The target is the UPF0102 protein HY926_12545 from an Elusimicrobiota bacterium, or possibly one domain of it. Its binding site is a helix with neighbouring strands and loops, and the binder is an antibody Fv. All structures and binding effects described here come from prediction, not measurement.

Target sequence: MSREAGAGRKEFRPPGTGGTSNAAGERAEREAEAFLRGRGMRILARNFRSRCGEIDLVAQDGETVVFVEVRSRSSDAFGSAQETVTAAKRRRIIRTALVYAQSRGLDAPLRFDVVAISPRGLEHIPGAFDGTGAAS

Starting VH and VL, each numbered sequentially: VH: EVQLVESGGGLVQPGGSLRLSCAASGFTLSNSIMHWVRQAPGKGLEWVASIWPRFGVTSYADSVKGRFTISADTSKNTAYLQMNSLRAEDTAVYYCARMVFRGIENFVVKVYWGQGTLVTVSS VL: DIQMTQSPSSLSASVGDRVTITCRASQSEHTYLAWYQQKPGKAPKLLIYSTTNLQSGVPSRFSGSRSGTDFTLTISSLQPEDFATYYCQQSDLDDQVYTFGQGTKVEIK

Here is the predicted structure of the unmutated complex.
């Protein structure tokens, strides 16, 4: 008699990323999450997956649902974190965000952010891309 | 109040083309996922195509891929279905539909339908 | 595309009867099933979304359930206004594919 909770919503309970090969990425995601919470955002999901791709973090910033790509760099020699998110990666993130929005019934403003973590620290880039160009 | 009004149906010969329009009011089209669903006379419902205009994401039923194109003009708050290489089996009433979800806490799903427009493909 | 089988194709029942309609559908992680009612000359009306959730304004005699790949719409006590055709509809969000069942026509005796 307790089936209603499972049928009416989908929520990832993100596992830790698998294996030791993802340990640095997992630490970066925890750091990004702590940063976003410190900015007053509520974390809605971690490592939301679809056949189209994966979203590292989903957060709520007021009325806006924010899809966050977490990037970790060993060097400051890279340009902005926005420059390192390829068109193909952006397409996968946008398609996965669509799956998330439909599965959660979202009718809210959406935003795509990047959190870049490097030896110089953490950079948060709100609205790093606008979501256009997801056509495959 | 949300309204969807289809237009552009009519009689066309096999191999011909038509463009259907779905004029939307009461909401901003760019923030919606829009669908075309058809129903042949005396038959069931068949999904045809979908568009999420904000992201440029489209999808099509196998029966229409390569022949039909869904699009949107947000300045006119209107979705379109361009139908090419029409066949007798494309004869149907065509509906546009909008699915709307409300917030996580007050999860409510609403589906809005137009009145439909008849397309007849016949020699 | 997703294979779906809806049964029966039609049924006749008396007012007050319990009616069940079954839809067999494929399952994957991001698939969802809904039930629609359609009366002659009208657009479809959403009854149930996400397998079990009753849409606002829909009478409580309607319910949805699932056992494995079998999804069921139940009308606990059929009323005269329930004469209609019923469709299940599966959404595959990964592939963005939507599939309707063949429909079940319910006739009131």

Binder residues carry a VH or VL label, and unlabelled residues belong to the target. At the start, CDR-H2 covers the hydrophobic patch of Ile94, Leu98, Leu110 and Phe112. The VL loops meet the helix at Val99, Gln102 and Ser103 and reach the stretch from Phe48 to Arg51.

The first mutant pairs VH Arg102Tyr in CDR-H3 with VL Leu93Lys in CDR-L3, and it is a far poorer predicted binder than the start. VH Arg102 only grazes Gly105, whereas VL Leu93 rests against Val99, Gln102 and Ser103. The mutant has no reliable pose. Burying a charge against the helix could be costly, but the swaps are not tested separately.

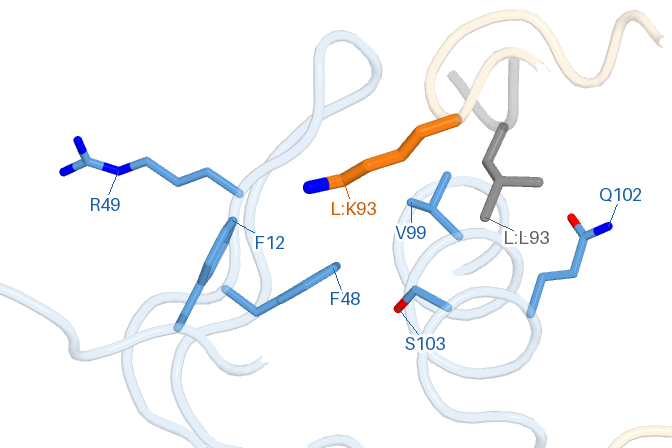
VL Leu93Lys, laid onto the earlier pose near Val99, Gln102 and Ser103, with the old side chain gray, the new one orange and target residues blue. These views use one predicted model apiece and draw its polar contacts as dashes; the description keeps to bonds found in a majority of the models.

With VH Phe101Val in CDR-H3 and VL Tyr32His in CDR-L1, predicted affinity falls sharply. The original rings lie against the end of the helix, VH Phe101 on Gln102 and Gly105, and VL Tyr32 on Ser103. Smaller side chains may cover it less well, though no dependable pose emerges to check this.

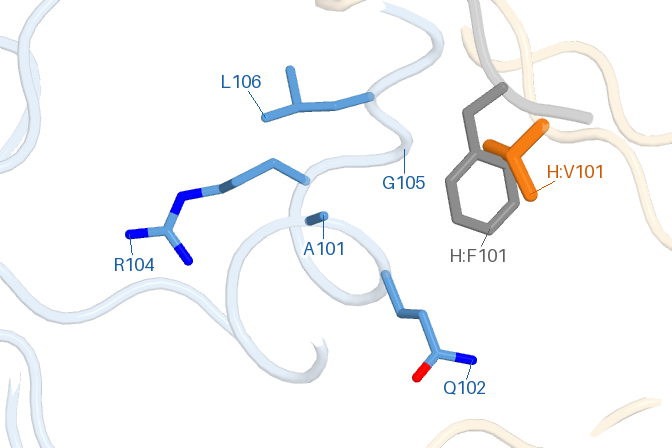
VH Phe101Val near Gln102 and Gly105.

VH Ile33Thr in CDR-H1, together with VH Phe55Trp in CDR-H2, underperforms badly in silico. VH Ile33 touches Leu98 and Gln102, and VH Phe55 nestles among Ile94, Leu110, Phe112 and Gly131. Threonine adds polarity beside a leucine, and tryptophan may overfill the patch. Either could explain why the mutant cannot be placed with confidence.

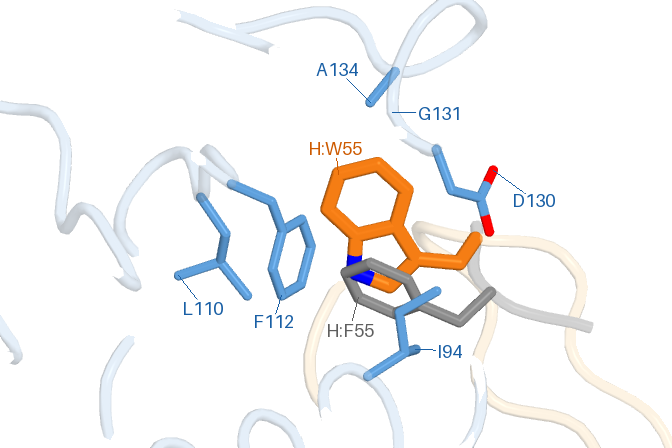
VH Phe55Trp near Ile94, Leu110, Phe112 and Gly131.

The single swap VL Glu29Ile in CDR-L1 makes the modelled interface deteriorate severely. The glutamate has no lasting target contact and the mutant has no trustworthy pose, so contacts offer no explanation. The starting design remains the best design so far.

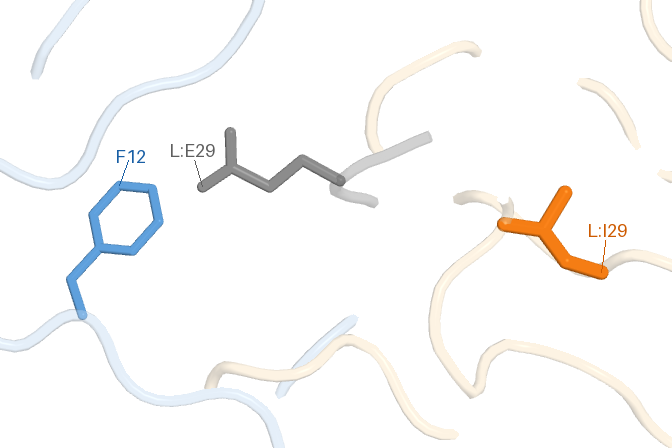
VL Glu29Ile, laid onto the earlier pose, with Phe12.

Combining VH Ile33Val with VH Gly103Glu in CDR-H3 gives a better predicted binder. The valine keeps Gln102, gives up Leu98 and, unlike threonine, stays nonpolar. VH Gly103 only brushes Gly105, while the glutamate just reaches Arg104, whose opposite charge may attract it. Neither swap can be credited alone, and both are carried forward.

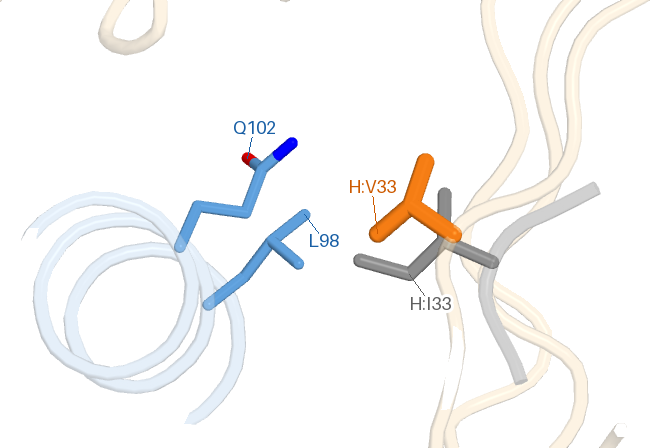
VH Ile33Val near Leu98 and Gln102.

Next comes VH Trp52Phe in CDR-H2, and the modelled interface improves. The tryptophan contacts Ala97, Leu98 and Leu110, and the phenylalanine here holds only Leu98. However, nearby VH Phe55 gains Ala97 and Leu98, which suggests that the smaller ring lets its neighbour settle against the helix. This becomes the best design so far.

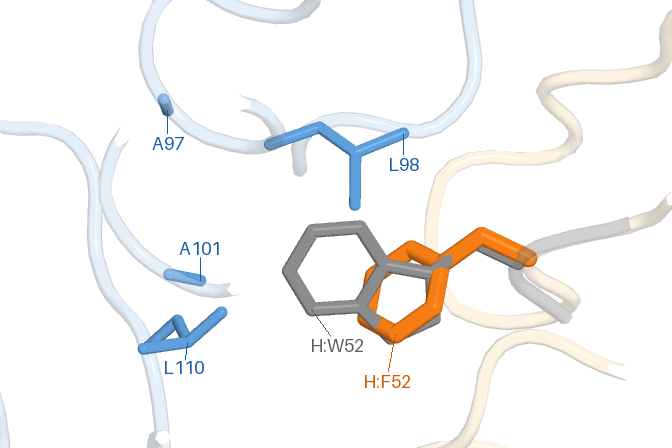
VH Trp52Phe near Ala97, Leu98 and Leu110.

When VH Arg54Gln in CDR-H2 joins VL His30Tyr in CDR-L1, predicted affinity rises. The glutamine keeps the arginine's hydrogen bond to the Leu110 backbone and adds one to the Ala108 backbone, a job suited to a neutral amide. The tyrosine loses the histidine's bond to the Arg49 backbone but retains Phe48, Ser50 and Val99 and extends to Ser103. VH Asn31 also gains a hydrogen bond to Asp107 and contact with Ala108. Both swaps are kept, with their separate shares unknown.

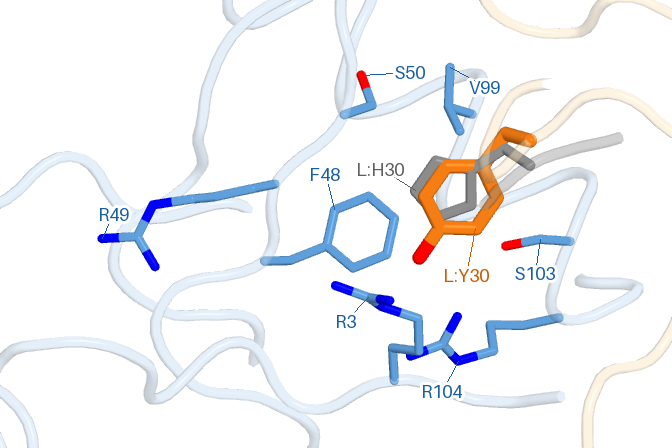
VL His30Tyr near Phe48, Arg49, Ser50, Val99 and Ser103.

VL Asp95Ser in CDR-L3 leaves predicted affinity about the same. The aspartate's salt bridge to Arg51 disappears, and the serine finds no steady partner. VL Asp92 and VL Asp94 also pair with Arg51, which probably makes this bridge dispensable. The swap is not adopted.

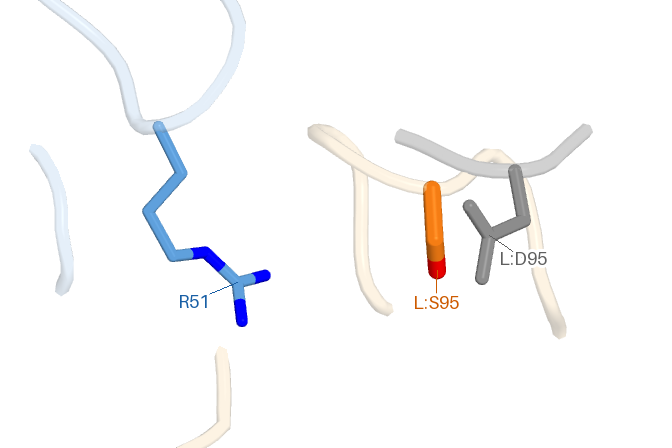
VL Asp95Ser near Arg51.

The mutant carrying VH Phe27Leu in CDR-H1 underperforms the best design so far in silico. Neither side chain has a stable hold on the target. Elsewhere, VH Asn31 loses its bond to Asp107 and VH Phe55 loses Ala97, while VL Tyr32 gains Ser103. The phenylalanine may support the loop from within, so it stays.

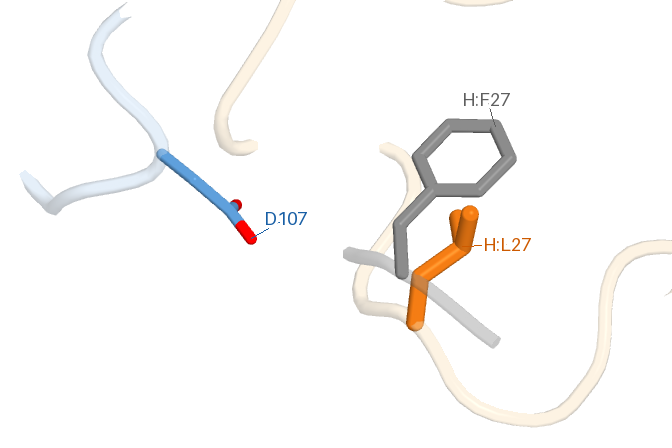
VH Phe27Leu, shown with Asp107.

VH Ile104Asp in CDR-H3 plus VL Asp94Glu in CDR-L3 performs about level in silico. VH position 104 stays clear of the target either way. VL Asp94 hydrogen-bonds to Ser50 and the backbone of Arg51 and Cys52, and forms a salt bridge with Arg51. The longer glutamate keeps both links to Arg51 and trades the other bonds for packing on Ser50 and Val99, so either acid appears to fit. VH Asn31 loses Asp107 here too, suggesting that this bond is not decisive. Neither swap is kept.

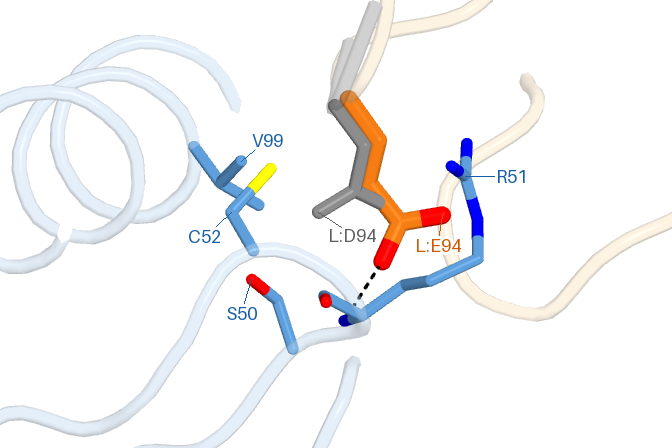
VL Asp94Glu near Ser50, Arg51, Cys52 and Val99.

Pairing VH Arg102Ile with VL Tyr98His in CDR-L3 yields a poorer predicted binder. The isoleucine sits against Arg104 and Gly105, which the arginine merely skims. The shorter histidine, though, loses the tyrosine's hydrogen bond to Gln102, and VL Tyr30 loses Phe48. The missing bond is a plausible cause, but this pair cannot establish it, and both swaps are dropped.

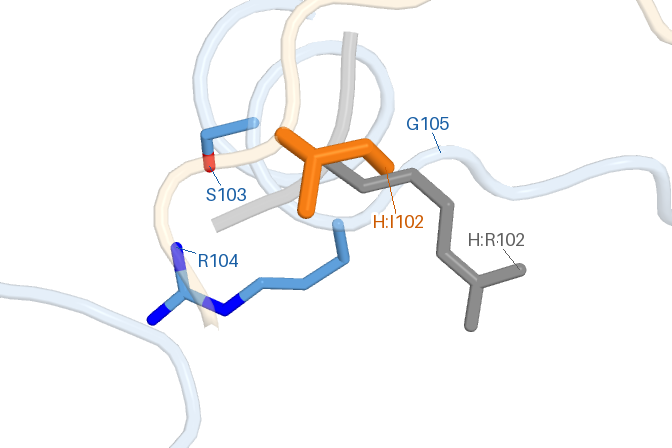
VH Arg102Ile near Ser103, Arg104 and Gly105.

With VH Phe55Pro alone, predicted affinity falls steeply. Proline still touches Ile94, Leu98 and Phe112 but gives up Ala97, Leu110 and Gly131, and VH Phe52 loses the Leu110 contact it has in the best design so far. Proline probably fills too little of the patch and may also distort the loop. The phenylalanine is retained.

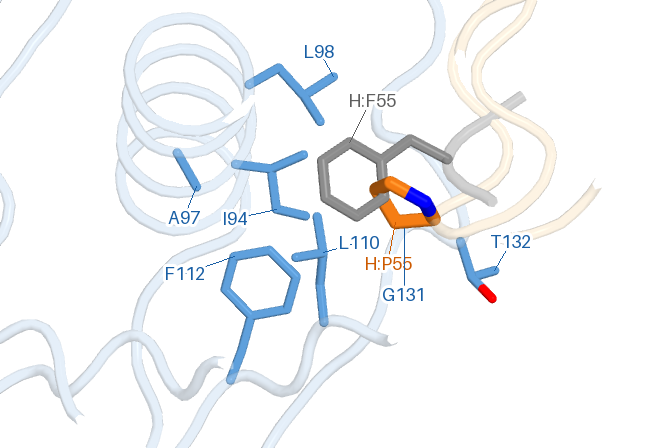
VH Phe55Pro near Ile94, Ala97, Leu98, Leu110 and Phe112.

VL Tyr30Trp makes the modelled interface deteriorate greatly. Where tyrosine spans Phe48, Ser50, Val99 and Ser103, tryptophan meets only Ser50 and Arg51. The pose shifts, and VL Gln96 loses its hydrogen bond to Gln102. The fused ring seems too bulky for a space that accepts histidine or tyrosine, and it is not kept.

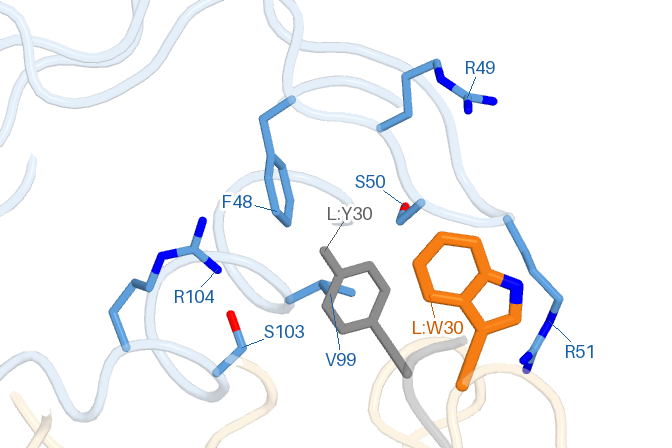
VL Tyr30Trp near Phe48, Ser50, Arg51, Val99 and Ser103.

The mutant with VL Asp94Lys and VL Asp95Glu is a much poorer predicted binder. Lysine still lies against Arg51 and Cys52 but makes none of the aspartate's polar bonds. The glutamate does not engage Arg51, and VL Asp92 loses its salt bridge too. Since serine is tolerated at VL position 95, the positive charge beside Arg51 is the likelier cause, though it is not tested alone.

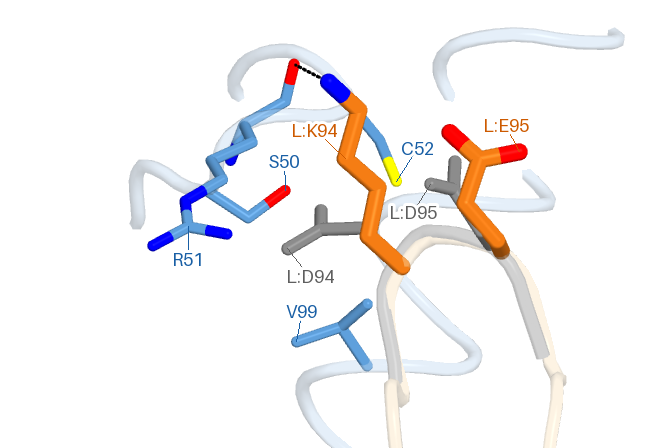
VL Asp94Lys and VL Asp95Glu near Ser50, Arg51 and Cys52.

The best design overall carries VH Ile33Val, VH Trp52Phe, VH Arg54Gln, VH Gly103Glu and VL His30Tyr. It far outperforms the start in silico, and its interface is predicted with confidence. In this model, VH Glu103 forms a salt bridge with Arg104 and a backbone hydrogen bond with Ser103.

Final VH and VL: VH: EVQLVESGGGLVQPGGSLRLSCAASGFTLSNSVMHWVRQAPGKGLEWVASIFPQFGVTSYADSVKGRFTISADTSKNTAYLQMNSLRAEDTAVYYCARMVFREIENFVVKVYWGQGTLVTVSS VL: DIQMTQSPSSLSASVGDRVTITCRASQSEYTYLAWYQQKPGKAPKLLIYSTTNLQSGVPSRFSGSRSGTDFTLTISSLQPEDFATYYCQQSDLDDQVYTFGQGTKVEIK

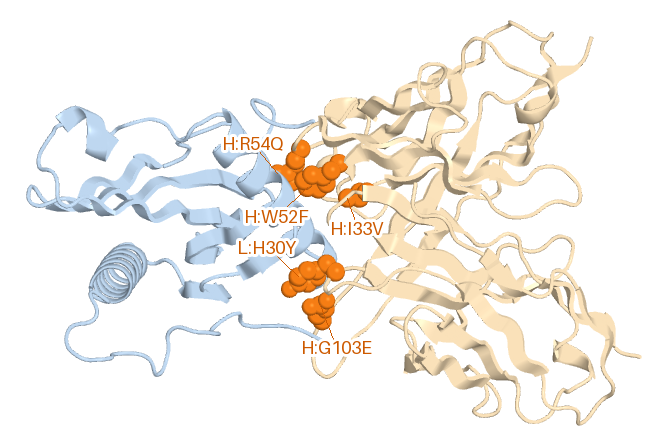
The whole final complex, with the target pale blue, the binder pale orange and side chains that differ from the start as orange spheres.

For this target, the predictions favor single aromatic rings at the main packing sites: VH Phe55 and VH Phe52 on the patch around Leu98 and Leu110, and VL Tyr30 against Phe48 and Val99. They also favor an acid at VL position 94 facing Arg51, while VL position 95 can do without one. Paired swaps give more tentative support to VH Val33, an amide at VH position 54 for the exposed backbone, VH Glu103 near Arg104, nonpolar VL Leu93 on the helix and VL Tyr98 bonded to Gln102. The changes to avoid are proline at VH position 55, tryptophan at VL position 30 and probably a positive charge beside Arg51. VH Phe27 and VL Glu29 are best left alone, even though neither steadily touches the target.